Engineer: The target is ubiquitin-fold modifier-conjugating enzyme 1.

Target sequence: MVDDSTRKTLSNIPLLQIRAGPREKDVWVQRLKEEYQALIKYVENNKQSGSDWFRLESNKEGTKWFGKCWYMHNLLKYEFDVEFDIPVTYPTTAPEIALPELDGKTAKMYRGGKICLTDHFKPLWARNVPKFGIAHAMALGLAPWLAVEIPDLIEKGIITYKEK

Starting binder: RRRRNFTPEEMETYLALLRSFLRVLRFMAGEDDEDEEEMERLMRRLRRNPDLMEDMLEMYGFIDEDQ

A model of the two together, with the target as the first chain:
Amino acid sequence: MVDDSTRKTLSNIPLLQIRAGPREKDVWVQRLKEEYQALIKYVENNKQSGSDWFRLESNKEGTKWFGKCWYMHNLLKYEFDVEFDIPVTYPTTAPEIALPELDGKTAKMYRGGKICLTDHFKPLWARNVPKFGIAHAMALGLAPWLAVEIPDLIEKGIITYKEK
Amino acid sequence: RRRRNFTPEEMETYLALLRSFLRVLRFMAGEDDEDEEEMERLMRRLRRNPDLMEDMLEMYGFIDEDQ
Repeated sequence: MVDDSTRKTLSNIPLLQIRAGPREKDVWVQRLKEEYQALIKYVENNKQSGSDWFRLESNKEGTKWFGKCWYMHNLLKYEFDVEFDIPVTYPTTAPEIALPELDGKTAKMYRGGKICLTDHFKPLWARNVPKFGIAHAMALGLAPWLAVEIPDLIEKGIITYKEK
Repeated sequence: RRRRNFTPEEMETYLALLRSFLRVLRFMAGEDDEDEEEMERLMRRLRRNPDLMEDMLEMYGFIDEDQ
């Protein structure tokens, strides 16, 4: 059973159909089209709520993703680099999202800045293979992680606002 | 016909995804020789012409026609 917050998030992102990983060439391209569709729809829905909080792009193979994410805290917009590789067993295995600038700055993180997701995430992902994709990892993984960790790191003085 | 207004930040978010998608399509179609200059020219055109970017997103089925 999912809570209301998760249900609302899921309603904003199209479910994916194609079960394919990077080694499956033509089928992978079809899966990637679904990934871009879901991401663009999620971005469009975020625009409606005033929350344009990430920007992603990939390499030409669709296997290395990178970009930026933002978190608003006390009217200040904090910016972080975000990156992840698509695992060989994708979509069975979720991507491991990293914020390399924060590596070593919180206990909720593995080596290389890979965020440590809640115990609920992996079972939820597994139950929904192949329907969850990159947009779902952002919305259900990274976004909640930022909401818990970034305010704490700011209050401890571990990260500070950088004027651009 | 109703057109979207994009902030500069929103425009860049859509352009990043569209650029990545187009690179994938060209790579998988065997057109990996397409130079980055052509892609950058396209991105500059879309950046200056949000209606055209919206039309491309609709053409690829990423957004619905004005709904």

Analyst: All structures and binding changes here are computed predictions, not laboratory measurements.

Engineer: What does T13Q+F27N do to the binder in the first trial?

Analyst: Computed binding goes down. In the binder's first helix, T13 hydrogen-bonds to target D52 and R55, whereas the longer glutamine bonds to the backbone of target L56. Further along, N27 keeps the phenylalanine's contact with target K60 but loses E61. Either mutation could be responsible.

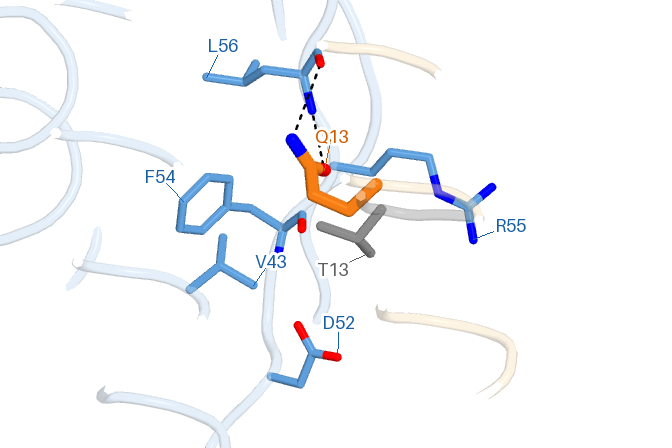
T13Q, with the old side chain gray, the new one orange, and target V43, D52, R55 and L56 blue. Here and below, any dashes link polar atoms that lie close in one sampled model; the text counts only contacts that most of the models share.

Engineer: How about A16I+S20H, in the same helix?

Analyst: The pair is predicted to destabilize the complex severely. Binder A16 rests against target R55, while S20 fits beside target Y36 and hydrogen-bonds to the S58 backbone. The variant cannot be placed reliably, so crowding by histidine is only a guess.

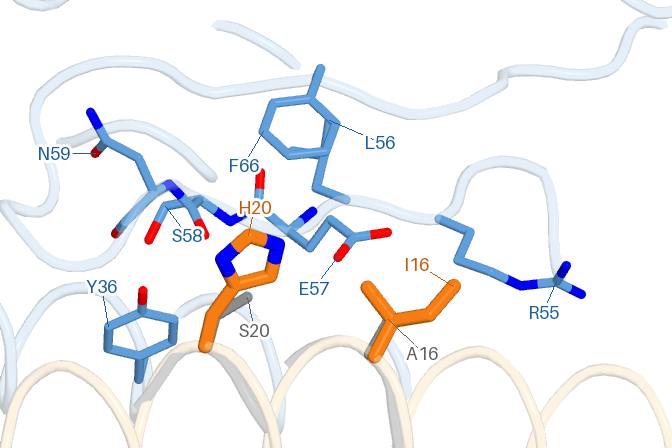
A16I+S20H laid onto the parent's pose, near target Y36, R55, E57 and S58.

Engineer: And R23H alone?

Analyst: The modelled interface deteriorates. Both side chains lie against target K60, so the contacts do not explain the preference for arginine.

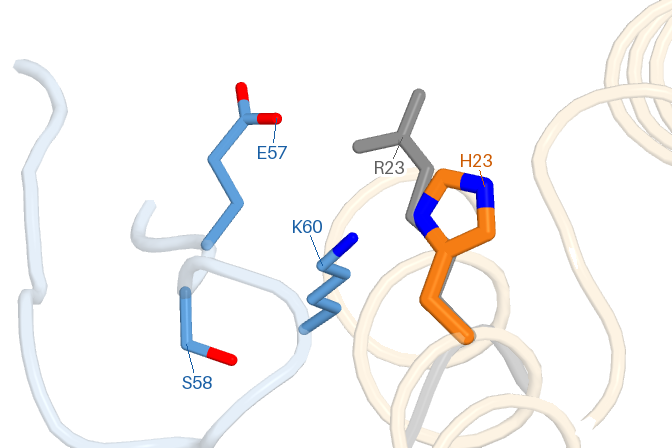
R23H beside target E57, S58 and K60.

Engineer: What happens with T13S+M39L?

Analyst: Computed binding drops sharply. Serine lacks threonine's methyl group and only grazes target V43, D52 and R55, losing the hydrogen bonds. Binder position 39, in the second helix, has no lasting target contact either way, but an effect on the binder's fold cannot be excluded.

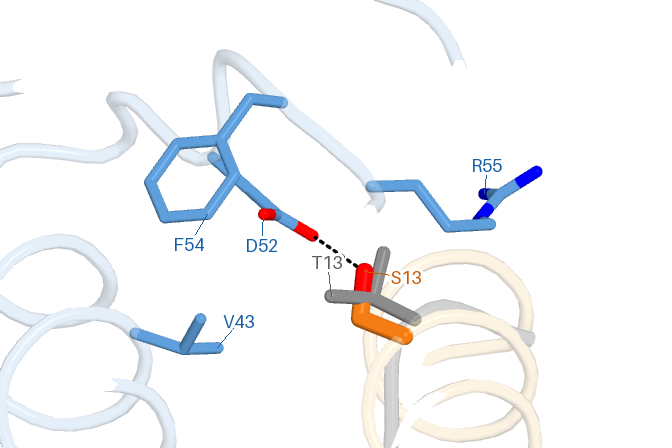
T13S near target V43, D52, F54 and R55.

Engineer: What about Y14V+S20N?

Analyst: The modelled interface deteriorates badly, leaving no dependable pose. Valine may be too short to replace the binder's tyrosine on target I40 and V43, and asparagine may fit poorly where serine meets target S58. Both trials that enlarge position 20 fare poorly, though each includes another mutation.

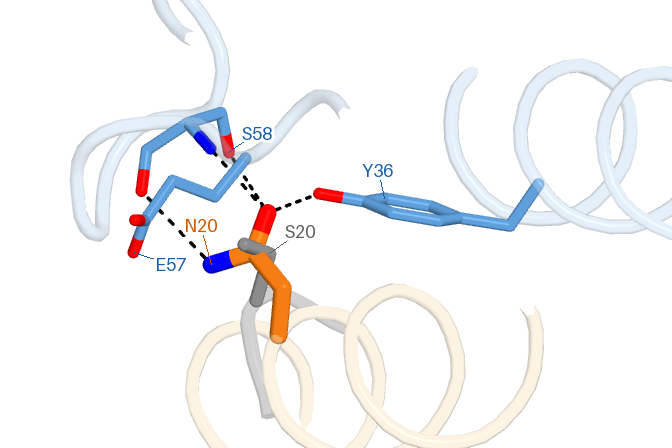
S20N with target Y36, E57 and S58.

Engineer: How does E9S+F21Y fare?

Analyst: It is predicted to stabilize the complex and becomes the parent sequence. Binder S9 keeps the backbone hydrogen bond to target R55 and adds side-chain bonds to D52 and R55. A small hydroxyl plausibly suits the acidic D52 better than another negative charge does. Binder Y21 sits on target K33 and Y36 as phenylalanine did, and binder Y60 gains a backbone bond to K33. The credit cannot be divided.

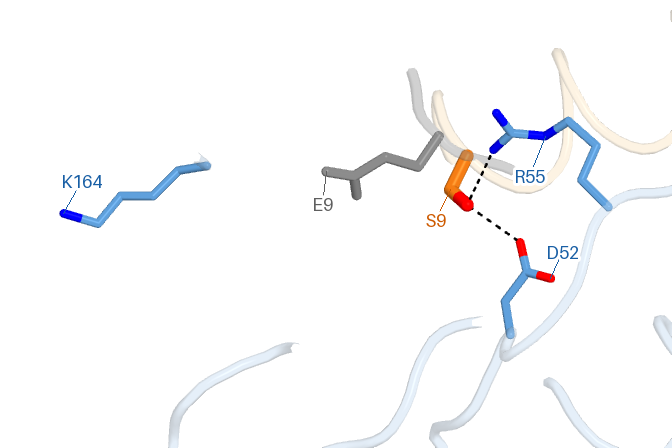
E9S beside target D52 and R55.

Engineer: From that parent, what does T13S+D32G do?

Analyst: Computed binding falls, and the binder sits differently. Its residue 13 loses the hydrogen bond to target R55, while glycine in the loop gives up D32's packing and salt bridge with target K60. Lost charge pairing or a floppier loop might contribute.

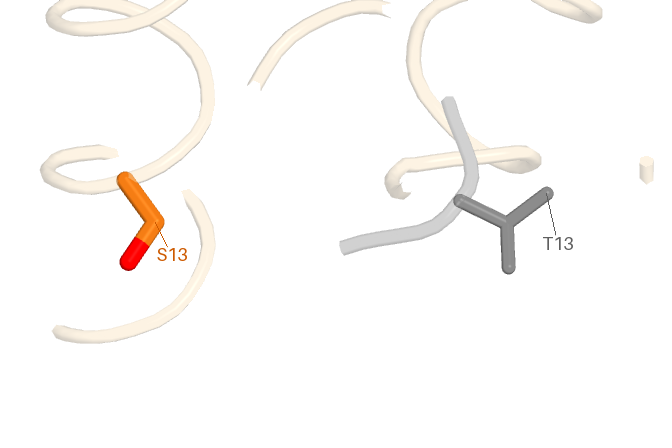
T13S with the old binder laid onto the new pose, and no target residue near enough to draw.

Engineer: And T13S+A16L?

Analyst: Computed binding goes up, so both mutations enter the parent sequence. Leucine reaches across target R55 and E57, where alanine met only R55, probably covering the hydrocarbon stems of those charged side chains. Binder S13 makes only glancing contact, S9 loses its backbone bond to R55, and S20 leaves E57.

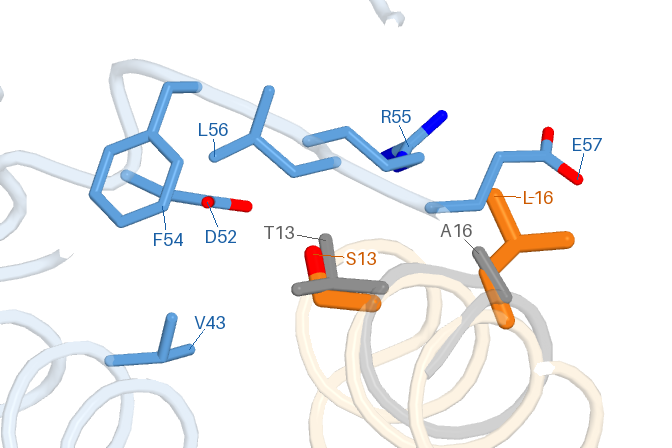
T13S+A16L facing target V43, D52, R55 and E57.

Engineer: What comes of E12Q+R19H?

Analyst: It is predicted to destabilize the complex. Binder E12 lies against target R55, and binder R19 forms a salt bridge with target E57. Glutamine hardly reaches its partner and histidine loses steady contact, suggesting that complementary charges help here. Binder S9 regains its backbone bond without rescuing the variant.

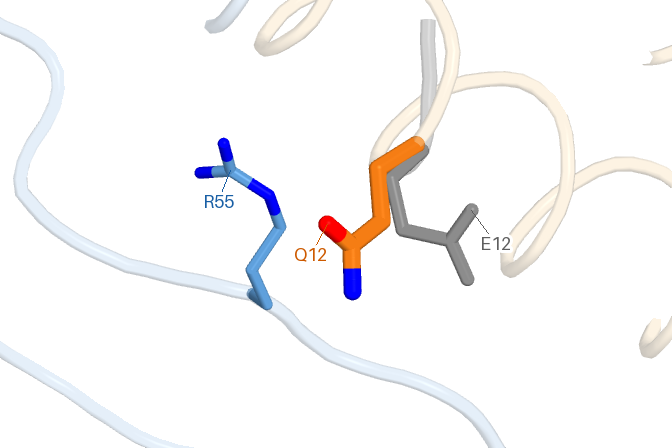
E12Q next to target R55.

Engineer: What does Y21F+F27L give?

Analyst: The modelled interface deteriorates. Binder residue 21 still meets target K33 and Y36, and residue 27 still meets target K60 and E61. The contacts leave open whether the missing hydroxyl or the missing ring is to blame.

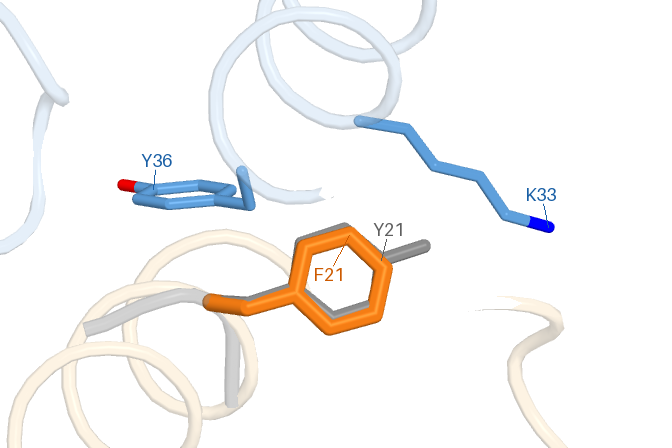
Y21F against target K33 and Y36.

Engineer: And F27H by itself?

Analyst: Computed binding is essentially unchanged, and the parent keeps F27. Histidine covers the same target residues, K60 and E61, so another flat ring seems acceptable.

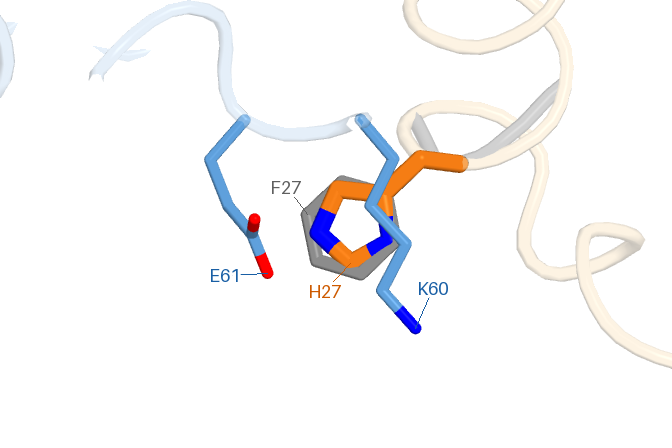
F27H alongside target K60 and E61.

Engineer: How does Y21S+F62S turn out?

Analyst: It is predicted to destabilize the complex greatly. Binder S21 retains target Y36 but loses K33. In the binder's C-terminal loop, F62 covers target K33, Y36, Q37 and I40, and serine holds none of them. Binder Y14 also loses I40. Replacing both rings with small polar groups probably leaves this target helix too exposed.

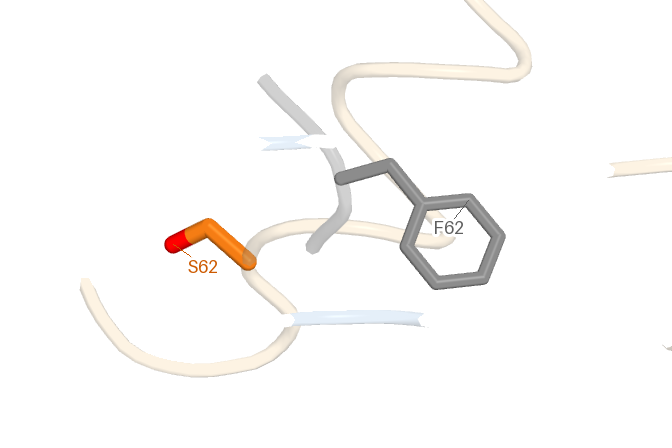
F62S with the old binder laid onto the new pose, and no target residue within drawing range.

Engineer: What about E10D+L17I?

Analyst: Computed binding goes down steeply, although the contact partners stay the same. Binder D10 keeps the salt bridge to target K47, and I17 still touches target Y36, L39 and I40. Aspartate is shorter, isoleucine branches nearer the backbone, and both favor helices less than the residues they replace, but these are only possible reasons.

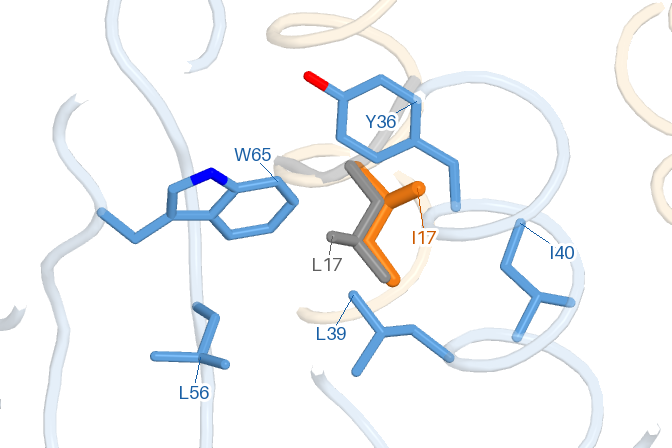
L17I among target Y36, L39, I40, L56 and W65.

Engineer: What does the reversion S13T do?

Analyst: The modelled interface holds about level, so S13 stays. Threonine restores hydrogen bonds to target D52 and R55 with no clear benefit. This points to A16L as the source of the gain from T13S+A16L, and cautions against blaming serine alone for the earlier losses.

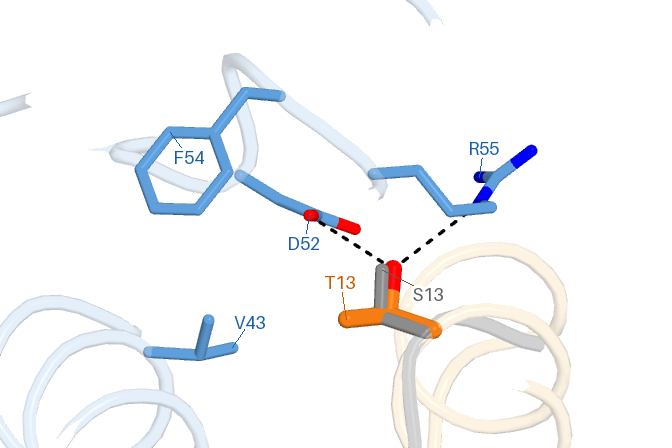
S13T near target V43, D52, F54 and R55.

Engineer: And F62L?

Analyst: The modelled interface improves, and L62 joins the parent sequence. Leucine keeps only target I40, giving up K33, Y36 and Q37. The reduced contact does not explain the gain, though a smaller hydrophobic side chain may let the loop settle more easily.

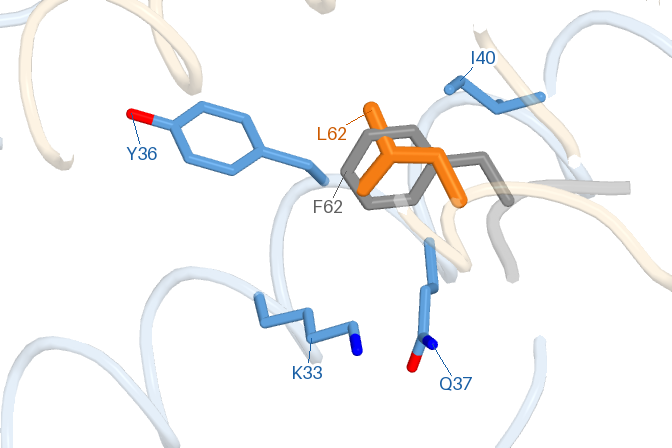
F62L beside target K33, Y36, Q37 and I40.

Engineer: What happens with E10Q+E65P?

Analyst: Computed binding stays about the same, and neither mutation is kept. Binder Q10 trades the salt bridge with target K47 for contact with V43, while binder loop position 65 has no persistent contact before or after. That salt bridge appears dispensable here.

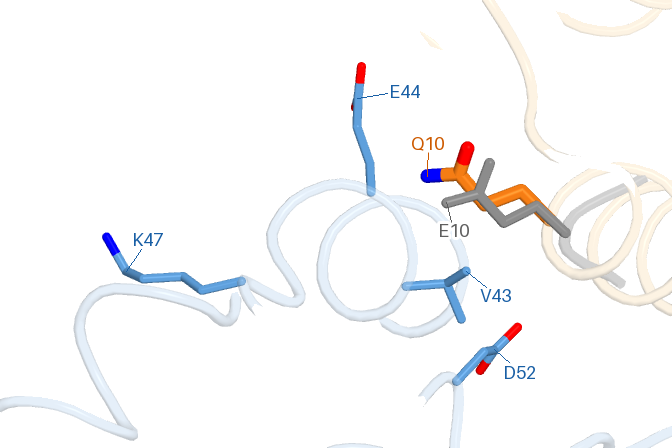
E10Q with target V43, E44, K47 and D52.

Engineer: Which design is best overall?

Analyst: The one carrying E9S+T13S+A16L+F21Y+F62L. Its computed binding is far above the starting binder's, and its interface is predicted with confidence.

Final binder: RRRRNFTPSEMESYLLLLRSYLRVLRFMAGEDDEDEEEMERLMRRLRRNPDLMEDMLEMYGLIDEDQ

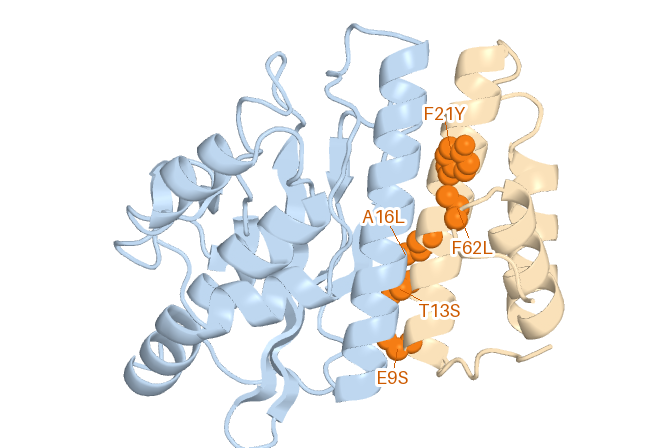
The final complex, with the target pale blue, the binder pale orange and the mutated side chains as orange spheres.

Engineer: What does this target want from a binder?

Analyst: The predictions favor a helix that lays hydrophobic side chains, Y14, L17, Y21, V24 and M28, along the target helix from V29 to V43. Nearby, leucine at binder position 62 does better than phenylalanine against target I40.

Toward the target's D52 to S58 stretch, they favor leucine at binder position 16 and, judging from paired mutations, small hydrogen-bonding serines at 9 and 20, with E12 and R19 opposite target R55 and E57. Beside target K60, arginine is preferred to histidine at binder position 23, while 27 accepts phenylalanine or histidine. Position 13 accepts serine or threonine once L16 is present.

The changes to avoid, all seen in pairs with large predicted losses, are enlarging S20 alongside A16I or Y14V, reducing both 21 and 62 to serine, and the seemingly conservative T13S+M39L and E10D+L17I.